# Shaping a nanobody against the HPr phosphorylation site

The target is the bacterial PTS HPr component phosphorylation site.

Target sequence: MTTEKILLASVNDVKDFVSAVTTANCDIDIAADRYVIDAKSIMGIFSLDLSKPLELRINSSDANEVDAVRQKISKFIIKD

Starting nanobody, numbered sequentially along the chain: EVQLVESGGGLVQAGGSLRLSCVASGIISDDTVMAWYRQPPGNERDWVATIFEELTTYADSVKGRFTVSRDNAKNTLYLQMNSLEPEDTATYYCWDLNKRIWGQGTLVTVSS

Backbone model:
Amino acid sequence: MTTEKILLASVNDVKDFVSAVTTANCDIDIAADRYVIDAKSIMGIFSLDLSKPLELRINSSDANEVDAVRQKISKFIIKD
Amino acid sequence: EVQLVESGGGLVQAGGSLRLSCVASGIISDDTVMAWYRQPPGNERDWVATIFEELTTYADSVKGRFTVSRDNAKNTLYLQMNSLEPEDTATYYCWDLNKRIWGQGTLVTVSS
Repeated sequence: MTTEKILLASVNDVKDFVSAVTTANCDIDIAADRYVIDAKSIMGIFSLDLSKPLELRINSSDANEVDAVRQKISKFIIKD
Repeated sequence: EVQLVESGGGLVQAGGSLRLSCVASGIISDDTVMAWYRQPPGNERDWVATIFEELTTYADSVKGRFTVSRDNAKNTLYLQMNSLEPEDTATYYCWDLNKRIWGQGTLVTVSS
């Protein structure tokens, strides 16, 4: 499982993000505080506190698959 | 310059009802996500309810008691709060996702 810290700053960010992760064959989750939701569910994401950064969880052991997802969502990844 | 101003808070007895309003100085449209949050005294801000177009979602603790709605003609977001409990005591904030702005908050105190 690979994790990334992301920020979804607008409705368009959320729409673009969901479109990108929906193309992945692996399960992808978002964790926020005590909630874990399916990253491919747009209404699930809208129920999270989007004022704060979120934890993205890419549930794959295939490094190529993880890298492909990471590249598709790279503009949402925030650095420490 | 867009601002959000909450109102409608106050002191109410348990079991009572209040309707909160959030008025925007700019245009509210169906293409944004608006939400209500609350901050209980001494605690972090918690999500309460979200509206996007005609879709609504609620935190488990308020389902069946609270209703979020909006009136785009008045640039106003509403939160109807019924069957209030002391645990609902908090400052209530509205939030606009696209503008990433908060209102100043309105205090709701529910007495037993």

All structures and binding effects described here are computed predictions, not measurements.

## CDR2 and CDR3 around the target's Val11 and Phe46

The starting nanobody is the reference until a mutant improves on it. The first mutant has methionine in place of Phe52, which rests on the target's Val11 and Phe46, and serine in place of Thr57, which grazes the target's Met43 and Ser47. It is inferior by the score, and no reliable pose emerges. A flexible chain may cover this hydrophobic patch less well than a ring.

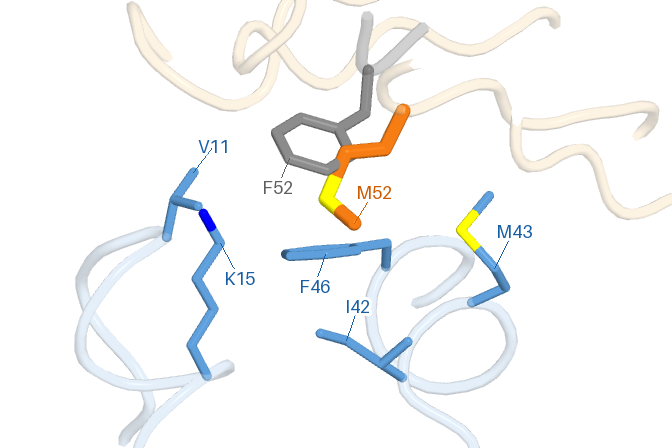
Methionine in place of Phe52 near target Val11 and Phe46, with the old side chain gray, the new one orange and target residues blue. Throughout, dashed lines are the polar contacts of just the one model drawn; the text follows the consensus of the predictions, so the two can differ.

Next come tyrosine in place of both Thr32 and Asn98, and phenylalanine in place of Leu55. The binder's Thr32 skims target Val11, its Asn98 contacts that valine and hydrogen-bonds to its backbone, and its Leu55 lies against target Met43. The set is predicted to diminish binding. The binder's placement is uncertain, so crowding by the new rings is only a guess.

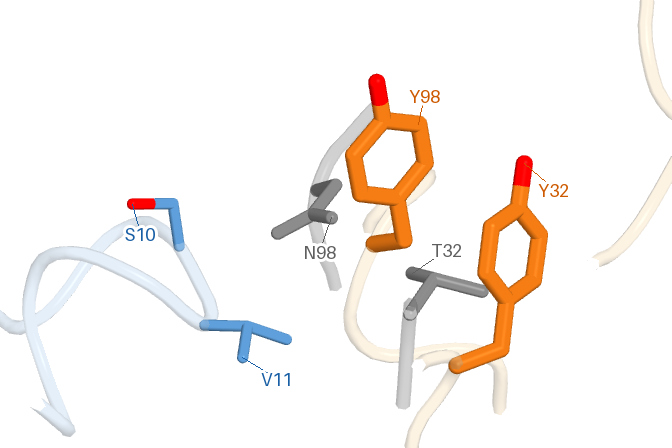
Tyrosines in place of Asn98 and Thr32, beside target Ser10 and Val11.

Another mutant puts alanine in place of Thr32, tyrosine in place of Phe52 and arginine in place of Thr50. The first two old residues touch target Val11, while binder Thr50 leans on target Phe46 and hydrogen-bonds to its backbone. Together the substitutions are predicted to destabilize the complex. There is no dependable pose, but a long, charged arginine plausibly fits badly against a phenyl ring.

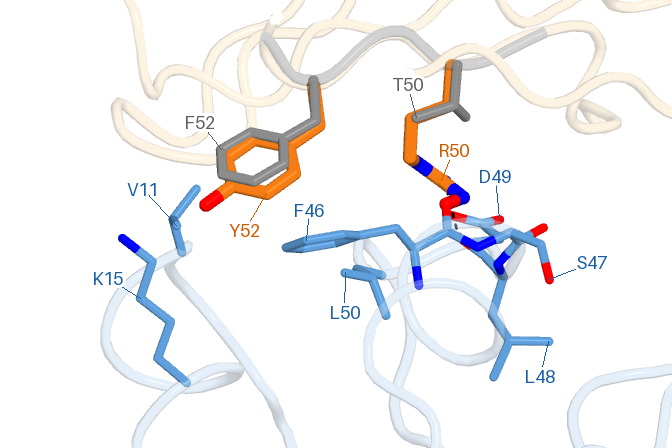
Arginine in place of Thr50 and tyrosine in place of Phe52, near target Val11, Phe46 and Ser47.

The binder's Arg100 hydrogen-bonds to the target backbone at Ala9, Leu50 and Ser51. Glutamine in its place comes with leucine in place of Phe52 and tryptophan in place of Leu55, the residues covering target Val11, Phe46 and Met43. By the score, this mutant is inferior. It cannot be docked with confidence; glutamine's shorter reach and the loss of the ring at 52 are both possible causes.

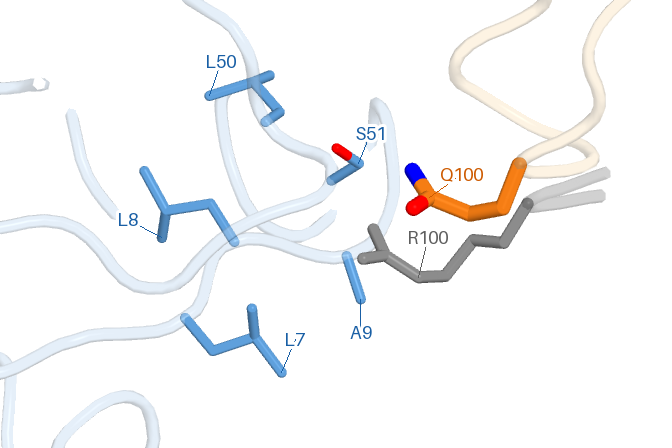
Glutamine in place of Arg100, near target Ala9, Leu50 and Ser51.

Tryptophan in place of Phe52 is paired with methionine in place of Leu97. The old phenylalanine contacts target Val11 and Phe46, and the leucine contacts target Ser10, Val11 and Leu50. The pair is predicted to boost binding greatly, and this mutant becomes the reference.

Both new side chains keep the old contacts and extend them, the indole to target Lys15 and Ile42 and the methionine to target Ala9. The binder's Leu55 and Thr57 now meet target Phe46, with Thr57 taking over the backbone hydrogen bond from Thr50, while its Arg100 releases target Leu50. Burial of more nonpolar surface probably explains the gain, though the credit cannot be divided between the substitutions.

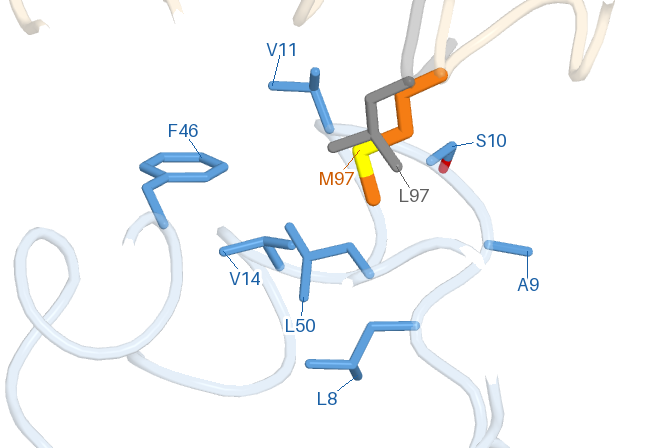
Methionine in place of Leu97, among target Ala9, Ser10, Val11 and Leu50.

## CDR2 along the helix bearing the target's Met43

The next mutant has valine in place of Thr50, glutamine in place of Glu53 and leucine in place of Thr57. In the reference, Thr50 only brushes target Phe46, Glu53 has no lasting contact, and Thr57 meets target Phe46 and Ser47. The result is inferior by the score. The pose shifts, bringing binder Val50, Leu57 and Trp52 onto target Met43. That may not repay the lost hydrogen bonds from binder Thr57 to target Phe46 and from framework Tyr37 to target Asp49.

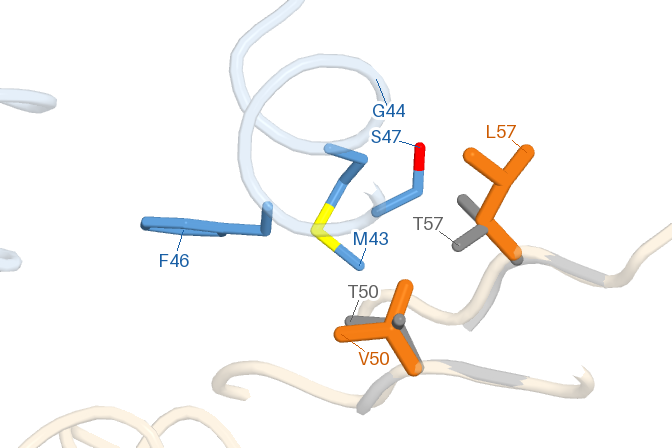
Leucine in place of Thr57 and valine in place of Thr50 near target Met43 and Phe46, with the earlier binder laid onto the mutant's pose.

Tyrosine in place of Trp52, glutamate in place of Leu55 and glycine in place of Thr57 alter binder residues that all touch target Phe46. The combination is predicted to destabilize the complex severely, and its geometry is unresolved. Shrinking the ring, adding a charge and deleting a side chain may strip too much cover from that phenylalanine.

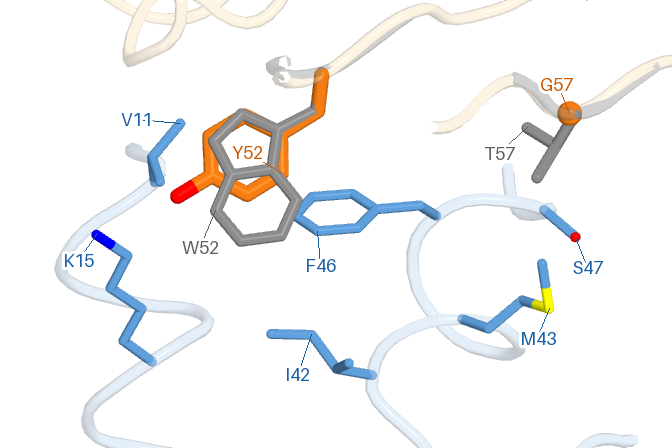
Tyrosine in place of Trp52 and glycine in place of Thr57 near target Ile42, Met43 and Phe46, with the mutant laid onto the earlier pose.

Now leucine goes in place of both Met34 and Thr57, glutamate in place of Leu55, and lysine in place of Arg100. In the binder, Met34 has no steady partner, Leu55 and Thr57 share target Phe46, and Arg100 bonds to the target backbone at Ala9 and Ser51. This mutant is superior by the score, and all four substitutions are carried forward.

The pose shifts so that binder Thr50, Trp52, Glu55 and Leu57 gather around target Met43, and Thr50 hydrogen-bonds to target Ser47. The lysine keeps the bond to target Ala9, while binder Tyr37 leaves target Asp49 and the indole leaves target Val11. Enclosing the target's methionine may help, but Glu55 and Leu57 each also appear in an inferior mutant, so the benefit seems to depend on context.

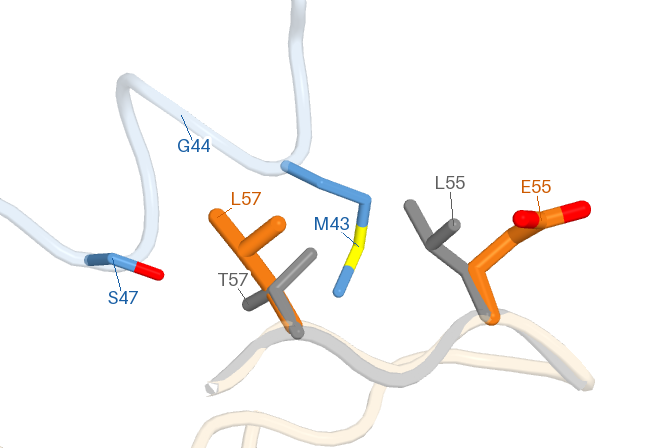
Leucine in place of Thr57 and glutamate in place of Leu55 near target Met43, Gly44 and Ser47, with the earlier binder laid onto the mutant's pose.

## The rim and the patch around the target's Lys15 and Phe46

Threonine in place of Ser29 and aspartate in place of Glu54 change binder residues with no persistent target contact. Predicted binding is essentially unchanged, and the reference stays. Neither new residue engages the target, as one might expect of conservative substitutions outside the interface.

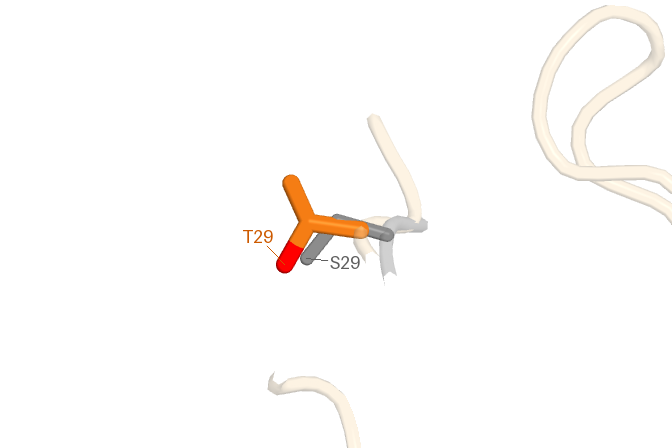
Threonine in place of Ser29, with no target residue close enough to draw.

Another mutant combines glutamate in place of Asp31, tyrosine in place of Trp52, methionine in place of Glu55 and arginine in place of Lys99. The old aspartate forms a salt bridge with target Lys15, the tryptophan spans target Lys15, Ile42, Met43 and Phe46, the glutamate touches target Met43, and the lysine has no steady contact. The mutant is about level by the score and is not adopted. The salt bridge survives, Met55 still meets target Met43, and the tyrosine holds only target Met43 and Phe46. A smaller ring appears tolerable here, although the other substitutions may compensate for it.

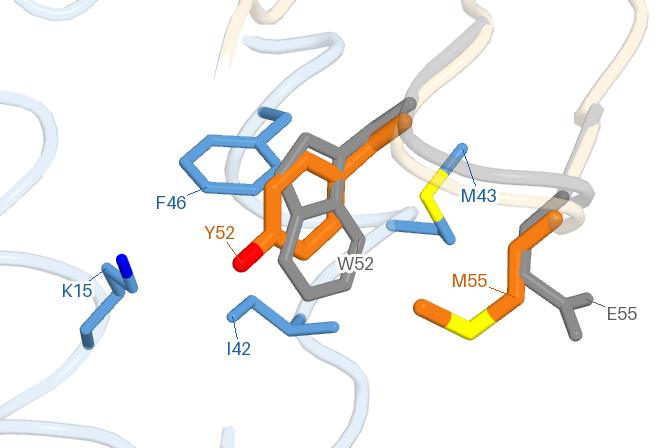
Tyrosine in place of Trp52 and methionine in place of Glu55, facing target Lys15, Ile42, Met43 and Phe46.

Phenylalanine goes in place of both Val33, which sits against target Val11 and Phe46, and Asn98, which also touches target Val11. This is predicted to diminish binding sharply. No trustworthy pose results; perhaps the space around the target's valine cannot take the added rings.

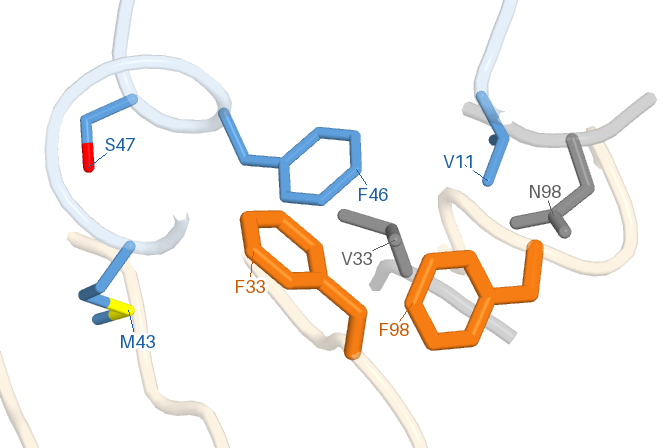
Phenylalanines in place of Val33 and Asn98, near target Val11 and Phe46.

Phenylalanine in place of Trp52 and valine in place of Leu57 shorten two binder side chains that lie on target Met43. The mutant is inferior by the score. Both still reach that methionine, but the ring misses target Ile42, and binder Thr50 loses its hold on target Met43 and Ser47. Looser packing along the helix is a likely explanation.

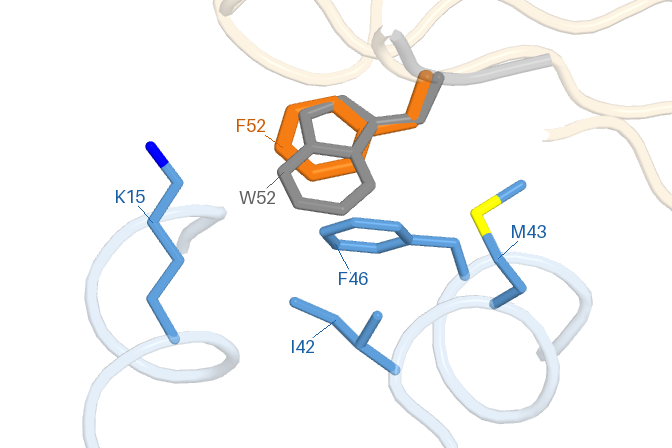
Phenylalanine in place of Trp52, beside target Lys15, Ile42, Met43 and Phe46.

Valine in place of Thr50 now comes with threonine in place of Ser29 and arginine in place of Lys99. Of the old binder residues only Thr50 engages the target, touching its Met43 and hydrogen-bonding to its Ser47. The set is predicted to stabilize the complex, and the mutant becomes the reference. The valine merely grazes target Met43 and Phe46, and the other two make no steady contact, so the contacts do not explain the gain. A small nonpolar group may suit these surroundings, though the same valine also features in an inferior mutant above.

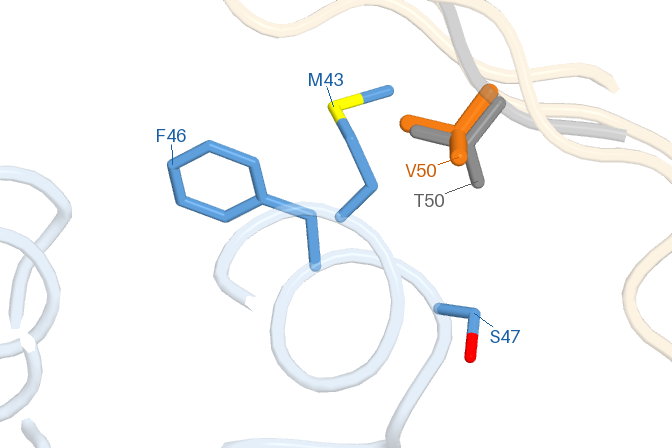
Valine in place of Thr50, near target Met43, Phe46 and Ser47.

The next mutant carries arginine in place of Ile51, aspartate in place of Glu55, and tyrosine in place of both Trp52 and Asn98. The three old CDR2 residues touch target Met43, the isoleucine only lightly, and the asparagine touches target Val11. By the score it is far inferior, with no credible pose. Since Tyr52 is tolerated in another mutant, suspicion falls more on the new charge at 51, the shorter acid at 55 or the bulk at 98.

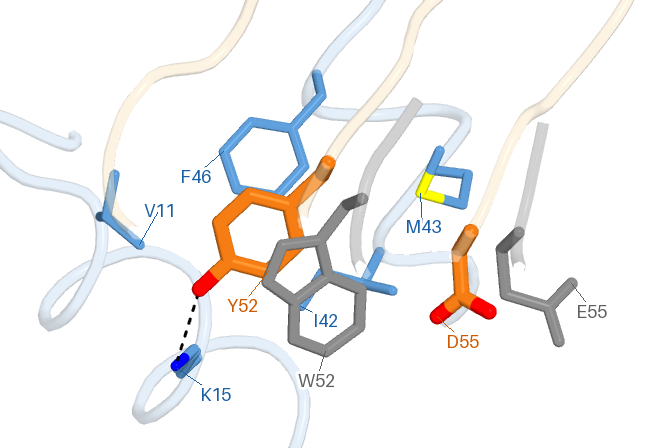
Tyrosine in place of Trp52 and aspartate in place of Glu55, near target Lys15, Met43 and Phe46.

## From the target's Ala9 loop across to its Met43

Tryptophan in place of Leu57, which rests on target Met43, is combined with tyrosine in place of Lys100, which hydrogen-bonds to the backbone of target Ala9. The pair is predicted to destabilize the complex markedly. The indole spreads over target Ser41, Met43 and Gly44, whereas the tyrosine only skims target Ser51. The broader contact may fail to offset the lost hydrogen bond, or may itself be a poor fit.

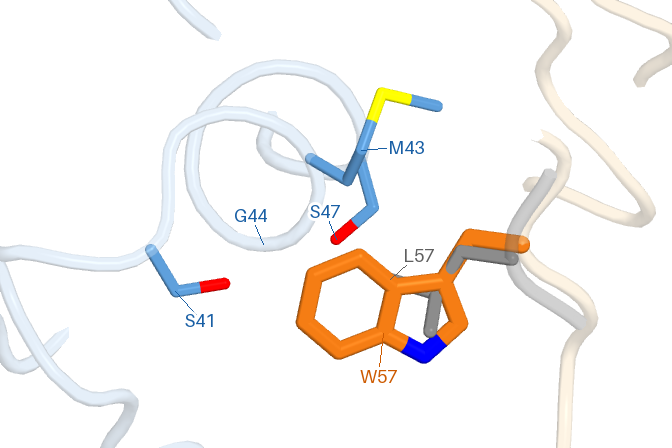
Tryptophan in place of Leu57, near target Ser41, Met43 and Gly44.

Asparagine goes in place of both Asp31 and Val33, glutamine in place of Ile51, and phenylalanine in place of Trp52. Between them, the old residues supply the salt bridge to target Lys15 and much of the cover for target Val11, Met43 and Phe46. These substitutions are predicted to diminish binding greatly. The pose is undetermined, but removing the charge while thinning the hydrophobic surface could account for it.

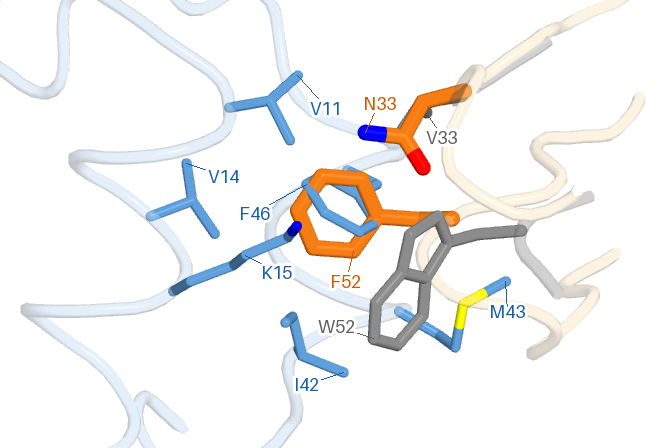
Phenylalanine in place of Trp52 and asparagine in place of Val33 near target Val11, Lys15 and Phe46, with the mutant laid onto the earlier pose.

In CDR3, isoleucine in place of Asn98 and alanine in place of Lys100 alter the partners of target Val11 and Ala9, respectively. The mutant is far inferior by the score and cannot be placed reliably. Alanine's side chain cannot donate a hydrogen bond, and the branched isoleucine may also sit awkwardly against the valine.

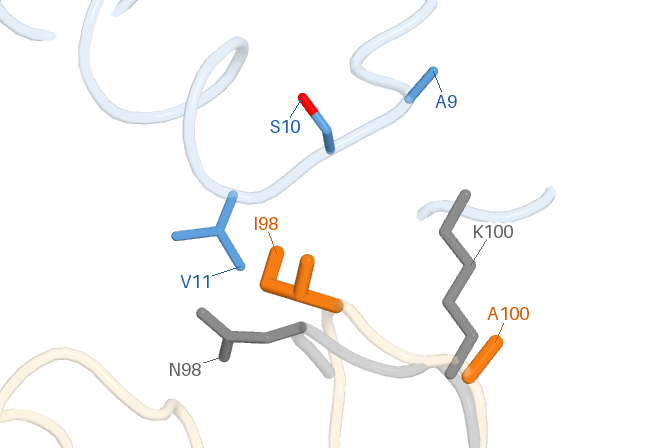
Isoleucine in place of Asn98 and alanine in place of Lys100 near target Ala9, Ser10 and Val11, with the mutant laid onto the earlier pose.

Phenylalanine in place of Val50, which brushes target Met43 and Phe46, comes with asparagine in place of Glu55, another neighbour of that methionine. This is predicted to destabilize the complex strongly. No clear binding mode appears; a ring at 50 may wedge the surfaces apart, though the asparagine could contribute.

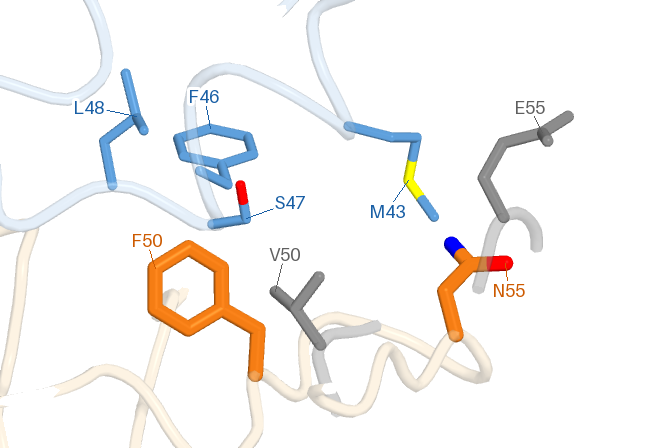
Phenylalanine in place of Val50 and asparagine in place of Glu55, near target Met43, Phe46 and Ser47.

Arginine in place of both Val33 and Lys100 joins phenylalanine in place of Leu57 and leucine in place of Asn98. The old valine and asparagine touch target Val11, the leucine touches target Met43, and the lysine bonds to target Ala9. The set is predicted to diminish binding steeply and leaves the pose uncertain. A charge at 33, facing target Val11 and Phe46, is a plausible cause, but it is not tested alone.

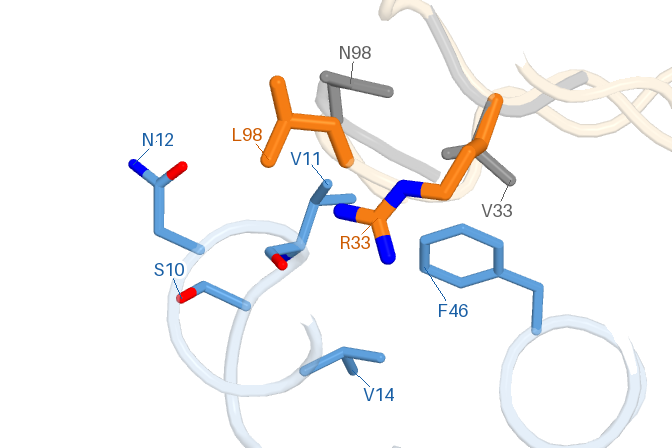
Arginine in place of Val33 and leucine in place of Asn98 near target Val11 and Phe46, with the mutant laid onto the earlier pose.

## The interface as a whole

The best design is the reference carrying Thr29, Leu34, Val50, Trp52, Glu55, Leu57, Met97, Arg99 and Lys100. It is far superior to the start by the score, and its interface is modelled with confidence.

Final sequence: EVQLVESGGGLVQAGGSLRLSCVASGIITDDTVLAWYRQPPGNERDWVAVIWEEETLYADSVKGRFTVSRDNAKNTLYLQMNSLEPEDTATYYCWDMNRKIWGQGTLVTVSS

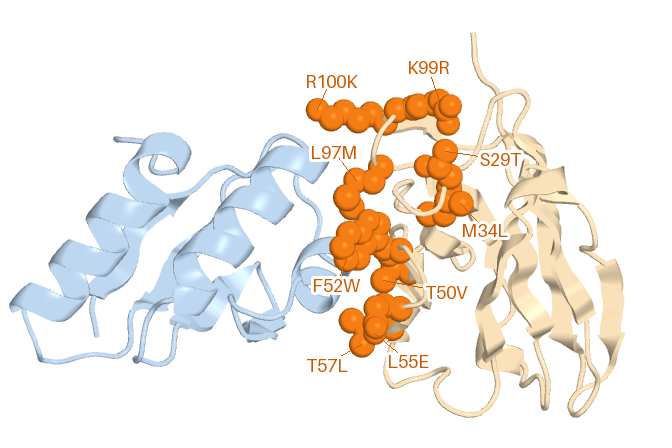
The final complex, with the target pale blue, the binder pale orange and side chains that differ from the start as orange spheres.

The predictions favor a binder that covers the target's hydrophobic Val11, Ile42, Met43 and Phe46. That calls for a large aromatic residue at binder position 52, where tryptophan reaches furthest and tyrosine is tolerated in one setting. They also favor a flexible methionine at 97, lying over target Val11, Phe46 and Leu50, and compact valines at 33 and 50. The binder's Leu57 and a long side chain at 55, glutamate or methionine, flank target Met43, while framework Trp47 rests on target Ser47.

At the edges, the predictions favor an acid at binder position 31 for target Lys15, asparagine at 98 beside target Val11, and a long hydrogen-bond donor at 100 for the backbone of target Ala9. They disfavor mutants with bulky or charged residues at 33 or 50, nonaromatic residues at 52, large rings at 57, hydrophobic or aromatic replacements at 98, or no basic side chain at 100. Every mutant carries several substitutions, so each of these preferences is an inference from combinations.